# Designing a minibinder for sporulation protein YqfC

The target is sporulation protein YqfC from Eubacteriales, possibly a single domain of it.

Target sequence: MTELLYEIQMHTLIGIKYGSMYAKILDDEVKGIMNLMKQSTSFYGKINKNGDCEIQGQIISLTKTIPYQAIGKIKKETVELDMHTNQGEFHIAGKGTQNEKILQLYC

Starting binder: NMSPAELRRRVREIKLREIREVIARGAPLTPEEEREYRAFFRAQGLSLLFDMMKQDIRDAAEARRAAQ

All structures and outcomes here are computed rather than measured, with each change judged by its predicted effect on the interface.

## Arg20 to Glu, Phe41 to Tyr, Ser47 to Tyr, Glu62 to Asp

Problem: Binder Arg20 and Phe41 pack against target Ile14, and Arg20 hydrogen-bonds to the target's Leu13 backbone. Ser47 meets target Lys64 and Gln87, while Glu62 grazes target Lys38. What happens when all four change?

Solution: The calculation strongly disfavors this mutant. No reliable binding pose emerges, so no single replacement can be blamed, and the starting design remains the current lead.

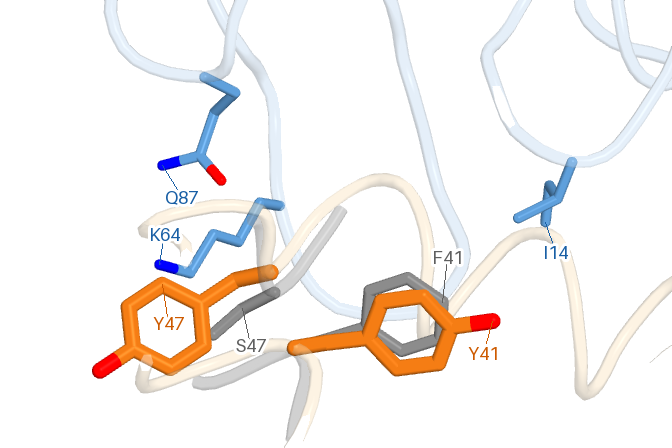
Ser47 to Tyr and Phe41 to Tyr near target Ile14, Lys64 and Gln87, with old side chains gray, new ones orange and target residues blue. These views use one predicted model apiece and draw its polar contacts as dashes; some don't hold up in repeat predictions, and the text doesn't count them.

## Arg20 to Leu, Ile23 to Leu, Arg58 to Gln

Problem: Binder Arg20 and Ile23 flank target Ile14, and Arg58 brushes target Leu62. How do two leucines and a glutamine fare?

Solution: The calculation has no preference, and the current lead stays. Leu20 still packs on Ile14 but cannot hydrogen-bond to target Leu13 through its side chain. Leu23 only grazes Ile14, and Gln58 has no lasting contact. Apparently the Arg20 hydrogen bond is dispensable here.

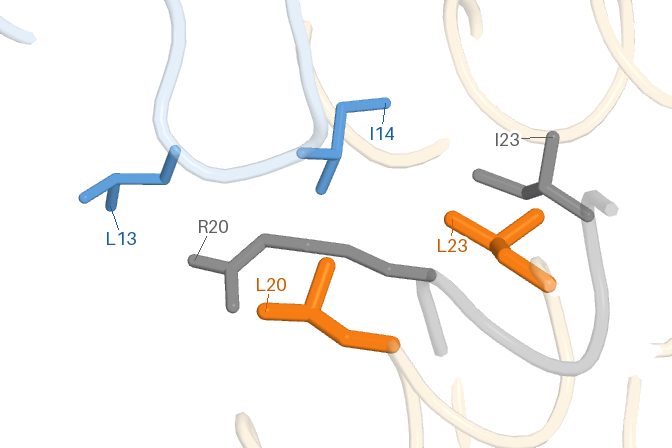
Arg20 to Leu and Ile23 to Leu beside target Leu13 and Ile14.

## Phe41 to Tyr, Asp56 to Ser, Arg58 to Tyr

Problem: Binder Phe41 rests on target Ile14, Asp56 forms a salt bridge with target Lys17, and Arg58 skims target Leu62. What follows from giving each a hydroxyl group?

Solution: This mutant is heavily disfavored and has no dependable pose. Both mutants carrying Tyr41 fare alike, hinting that a hydroxyl suits this greasy contact poorly, though neither isolates it.

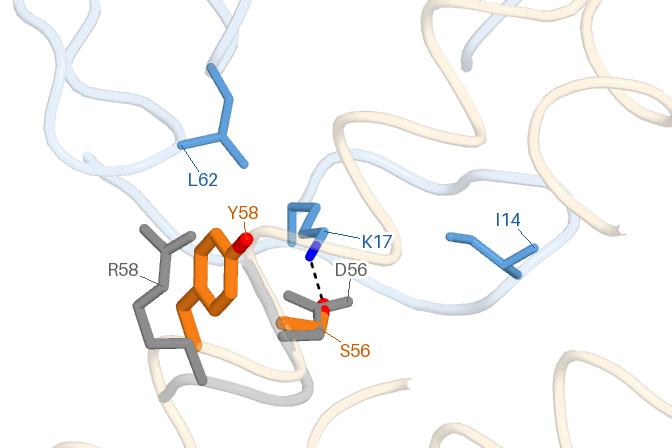
Asp56 to Ser and Arg58 to Tyr near target Ile14, Lys17 and Leu62.

## Leu48 to Ile

Problem: Leu48, in the binder's third helix, packs on target Ile66, Gln87 and Phe90, with a backbone hydrogen bond to Gln87. Does moving the side chain's branch point matter?

Solution: The replacement is favored by the calculation and gives the new current lead. Ile48 keeps its contacts with Ile66 and Gln87, trading Phe90 for target Ile59 and Ser61. Its shape probably fits this largely hydrophobic patch better, even though binder Gly45 loses its hydrogen bond to Gln87.

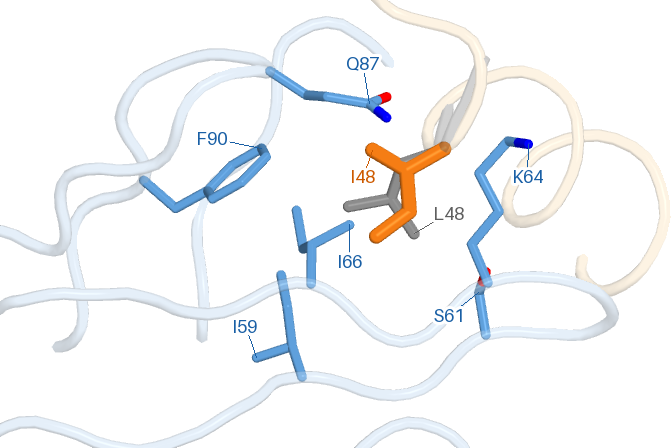
Leu48 to Ile among target Ile59, Ser61, Ile66, Gln87 and Phe90.

## Arg20 to Trp, Phe41 to Val, Ser47 to Glu, Arg58 to Leu

Problem: Binder Arg20 and Phe41 cover target Ile14, Ser47 lies against target Lys64, and Arg58 barely reaches target Leu62. How does this set compare?

Solution: It is sharply disfavored, with no trustworthy pose. Glu47 could in principle pair with Lys64, but any benefit is hidden among the other changes, which may disturb the packing around Ile14.

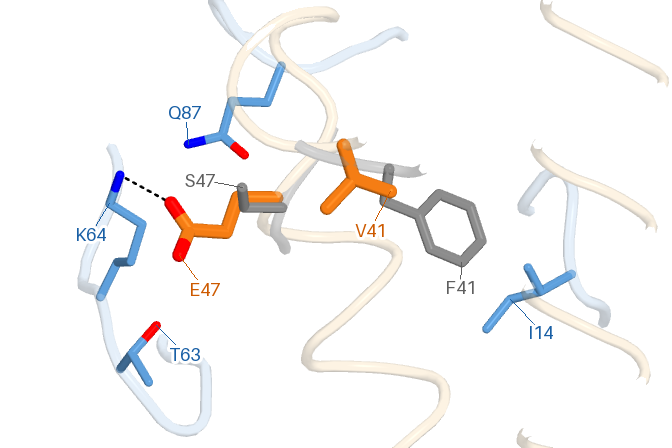
Ser47 to Glu and Phe41 to Val near target Ile14, Lys64 and Gln87.

## Phe41 to Trp, Leu46 to Ile, Ser47 to Asn, Asp59 to Glu

Problem: Binder Phe41, Leu46 and Ser47 pack on target Ile14, Gln87 and Lys64 respectively, and Asp59 pairs with target Lys38. What do four conservative replacements do?

Solution: The calculation disfavors them. Trp41 and Ile46 keep their partners, but Asn47 leaves Lys64, and Glu59 touches Lys38 without a salt bridge. Binder Arg20 also slips off Ile14. The lost charge pair and altered packing may both contribute.

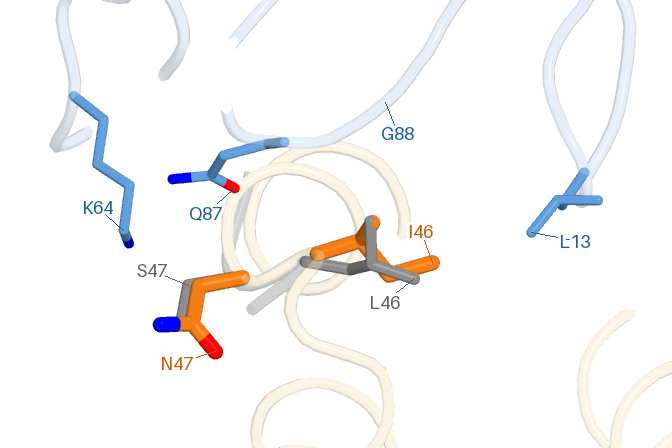
Leu46 to Ile and Ser47 to Asn near target Leu13, Lys64 and Gln87.

## Ser47 to Ala, Ile48 to Ser, Glu62 to Tyr

Problem: Binder Ser47 touches target Lys64, Ile48 fills the patch around target Ile59 and Ile66, and Glu62 grazes target Lys38. What happens with smaller residues at 47 and 48 and a ring at 62?

Solution: The combination is disfavored. Ser48 no longer reaches target Ile59 or Ser61, Ala47 leaves Lys64, and Tyr62 finds no steady partner. Binder Asp51 gains a salt bridge with Lys64 but loses hydrogen bonds to Ser61 and the target's Thr63 backbone. A small polar residue at 48 likely underfills the patch.

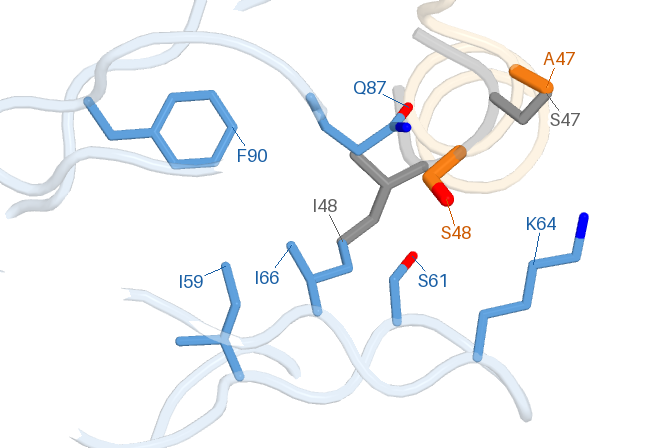
Ile48 to Ser and Ser47 to Ala near target Ile59, Ser61, Lys64 and Ile66.

## Phe41 to Ser, Leu46 to Lys, Asp56 to Phe, Arg58 to Leu

Problem: Binder Phe41 and Leu46 pack on target Ile14 and Gln87, Asp56 pairs with target Lys17, and Arg58 brushes target Leu62. What if polar and nonpolar trade places?

Solution: The calculation strongly disfavors the mutant and cannot place it with confidence. Removing two hydrophobic side chains and a salt bridge together is a plausible cause.

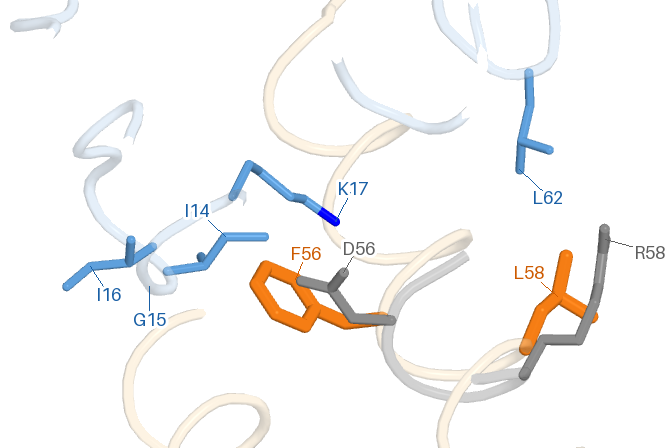
Asp56 to Phe and Arg58 to Leu near target Ile14, Lys17 and Leu62.

## Ile19 to Ala, Arg42 to Glu, Ser47 to Gly

Problem: Binder Ile19 packs on target Ile14, Arg42 has no steady partner, and Ser47 touches target Lys64. What comes of trimming two side chains and reversing a charge?

Solution: This mutant is favored and becomes the current lead. Ala19 and Glu42 make no lasting target contact, while Gly47 keeps the backbone hydrogen bond to target Gln87. Binder Leu16 now packs on target Leu13, and Asp51 hydrogen-bonds to the target's Leu62 backbone. Less bulk may let the binder settle differently, but no one replacement can take the credit.

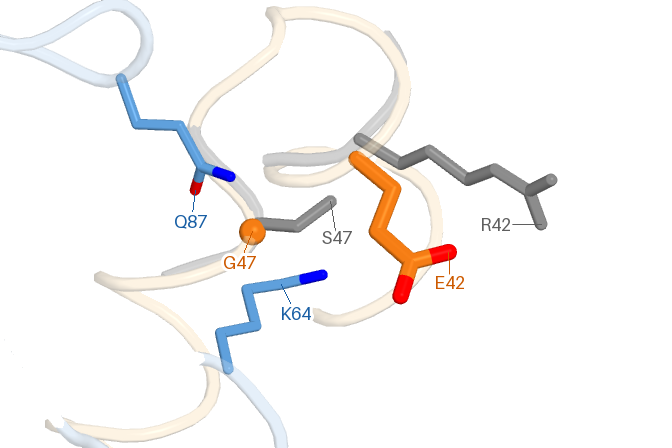
Ser47 to Gly and Arg42 to Glu near target Lys64 and Gln87.

## Gln44 to His

Problem: Gln44, in the binder's second helix, has no steady target contact. Does histidine change anything?

Solution: The mutant is neither favored nor disfavored, and the current lead stands. His44 also stays clear of the target, probably explaining the indifference, although binder Leu46 loses its packing on target Gln87.

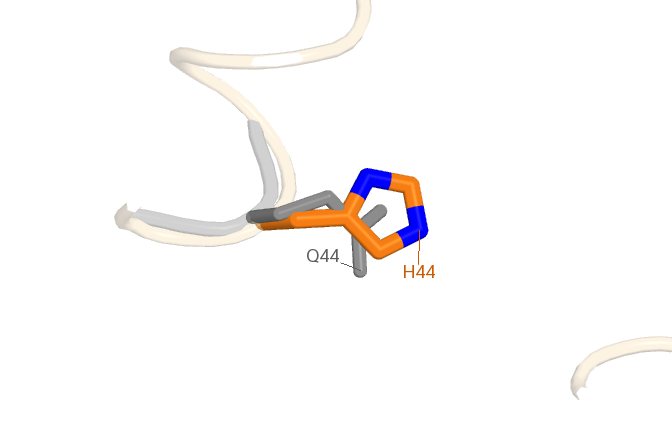
Gln44 to His, with no target residue near enough to draw.

## Arg58 to Asp

Problem: Binder Arg58 only skims target Leu62. What does reversing its charge do?

Solution: The calculation rates the two about equally, so Arg58 stays. Asp58 has no steady partner, and binder Gln55 loses contact with Leu62. Position 58 appears peripheral.

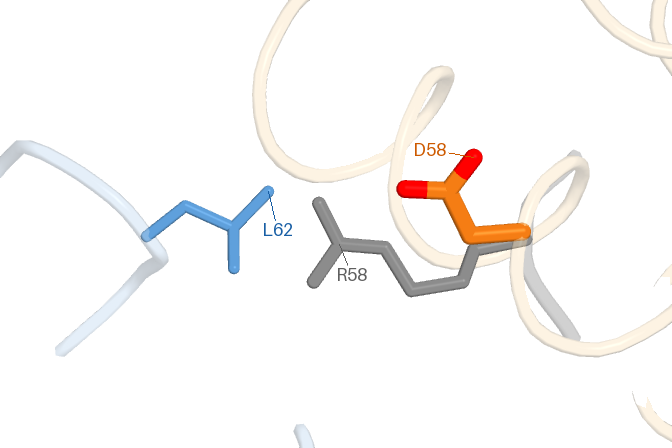
Arg58 to Asp near target Leu62.

## Arg20 to Lys, Leu46 to Gln, Gly47 to Lys

Problem: Binder Arg20 contacts target Leu13 and Ile14, Leu46 packs on target Gln87, and Gly47 hydrogen-bonds to Gln87 through its backbone. How do these polar replacements fare?

Solution: They are disfavored by the calculation. Lys20 keeps only Ile14, while Gln46 reaches Leu13 and the target's Glu89 backbone. Lys47 sits close to target Lys64, and binder Ile48 and Asp51 stop packing on target Ser61. Repulsion between those neighboring lysines may be part of the cost.

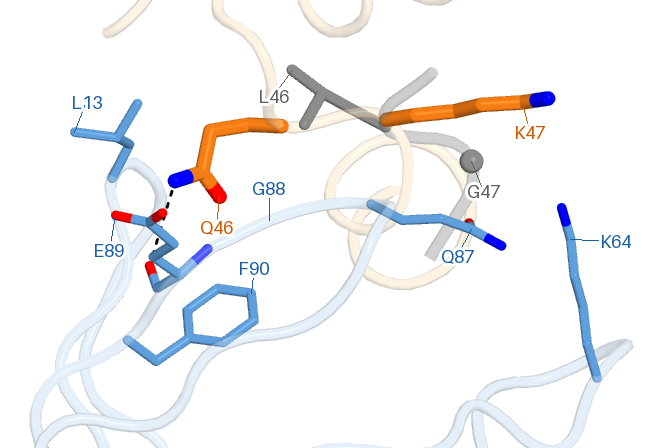
Leu46 to Gln and Gly47 to Lys near target Leu13, Lys64, Gln87 and Glu89.

## Arg12 to Leu, Leu16 to Ala, Gln55 to Glu, Asp56 to Ser

Problem: Binder Arg12 grazes target Leu13 and Leu16 packs on it. Gln55 rests on target Leu62, and Asp56 pairs with target Lys17. What if the acid moves to 55 and the first helix is reshaped?

Solution: The calculation favors this mutant, which takes over as the current lead. Leu12 and Ala16 both pack on Leu13. Glu55 forms salt bridges with target Lys17 and Lys38 and touches target Met37, while Ser56 hydrogen-bonds to Lys17. Binder Met52 adds target Met10 and Ile14. An acid serving both lysines is a likely contributor, though it is not tested alone.

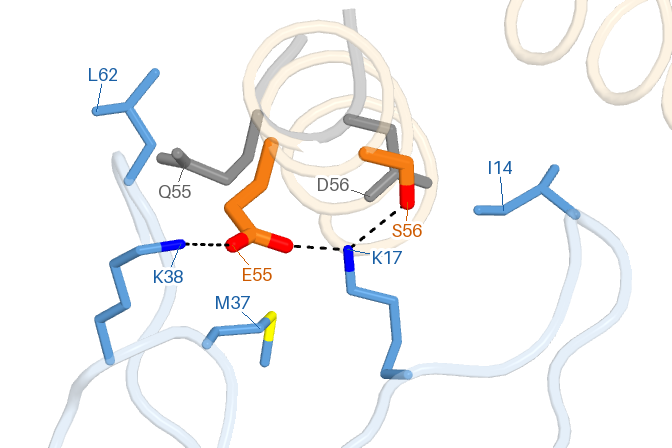
Gln55 to Glu and Asp56 to Ser near target Lys17, Met37 and Lys38.

## Ser56 to Arg

Problem: Binder Ser56 hydrogen-bonds to target Lys17. What does a long, basic side chain do there?

Solution: Arginine is strongly disfavored. It hydrogen-bonds to the target's Ile14 backbone and lies against Lys17, but binder Met52 loses its hold on Lys17, and Glu55 its salt bridge with target Lys38. Bulk and positive charge beside Lys17 probably unsettle this network.

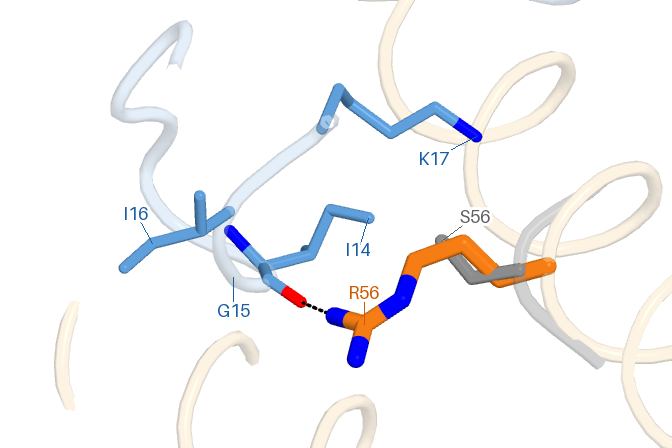
Ser56 to Arg near target Ile14, Gly15 and Lys17.

## Ile48 to Tyr

Problem: Binder Ile48 packs on target Ile59, Ser61, Ile66 and Gln87. How does an aromatic ring compare?

Solution: The calculation disfavors it by a wide margin. Tyr48 reaches further, to target Met37, Lys64 and Phe90, yet binder Met52 loses target Ile14 and its backbone hydrogen bond to target Lys17, and Glu55 loses target Lys38. The ring is probably too large, displacing the rest of the helix.

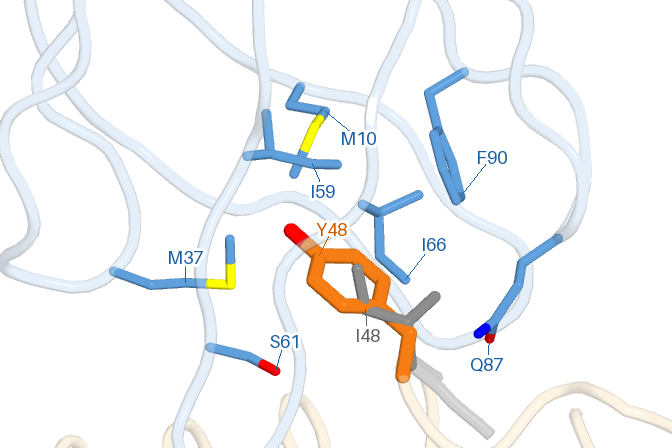
Ile48 to Tyr among target Met37, Ile59, Ser61, Ile66 and Phe90.

## Arg20 to Ser, Phe41 to Met, Leu49 to Lys, Glu55 to Tyr

Problem: Binder Arg20 and Phe41 meet target Ile14, Leu49 packs on target Leu13 and Phe90, and Glu55 bridges target Lys17 and Lys38. What results from replacing them together?

Solution: The mutant is heavily disfavored, and no convincing pose is found. Placing a charge against hydrophobic residues and removing the acid between the lysines could each be responsible.

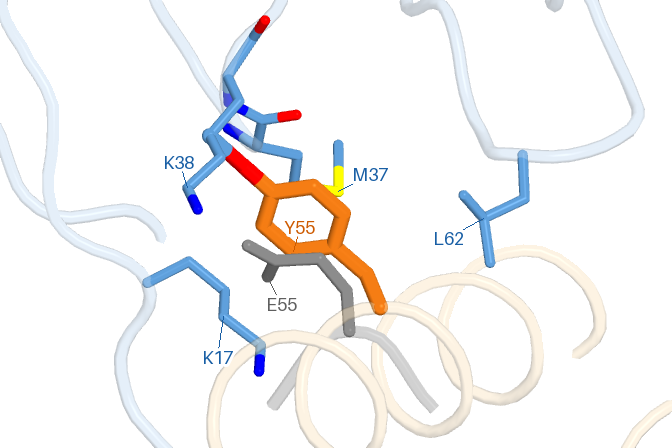
Glu55 to Tyr near target Lys17, Met37, Lys38 and Leu62.

## What this target wants from a binder

The best design carries Leu12, Ala16, Ala19, Glu42, Gly47, Ile48, Glu55 and Ser56. The calculation strongly favors it over the start and predicts its interface with confidence.

Final binder: NMSPAELRRRVLEIKAREAREVIARGAPLTPEEEREYRAFFEAQGLGILFDMMKESIRDAAEARRAAQ

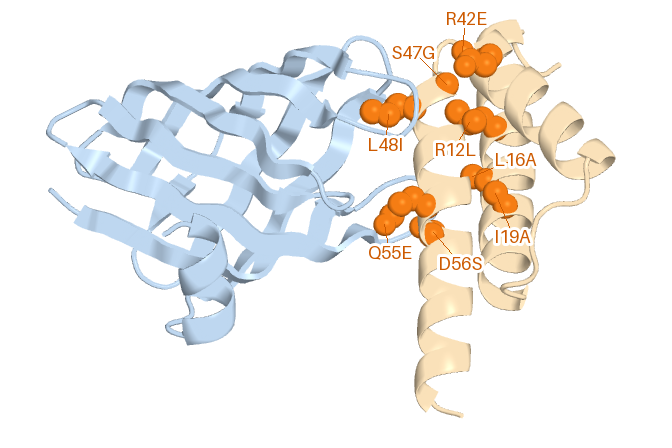
The final complex, with the target pale blue, the binder pale orange and the side chains that differ from the start as orange spheres.

The binder's third helix carries most of the modelled interface. The predictions favor a medium, branched hydrophobic side chain at 48, with isoleucine ahead of leucine and far ahead of tyrosine. Beside it, Leu49 and Met52 cover the target surface around Leu13 and Phe90, while Gly47 and Ile48 hydrogen-bond to target Gln87 through their backbones. Asp51 supplies hydrogen bonds to target Ser61 and Thr63.

Facing the target's lysines, the favored design has acids: Glu55 for Lys17 and Lys38, Asp59 for Lys38, and Glu42, which pairs with Lys64 in the final model. Small, polar Ser56 complements them. Binder Leu12 and Ala16 cover target Leu13, while Arg20, Ile23 and Phe41 surround target Ile14. Every mutant that changes Phe41 is disfavored, though always alongside other replacements. Binder positions 44 and 58 appear tolerant.

The predictions argue against a bulky ring at 48 and arginine at 56, and less directly against serine at 48 and lysine at 47 or 49.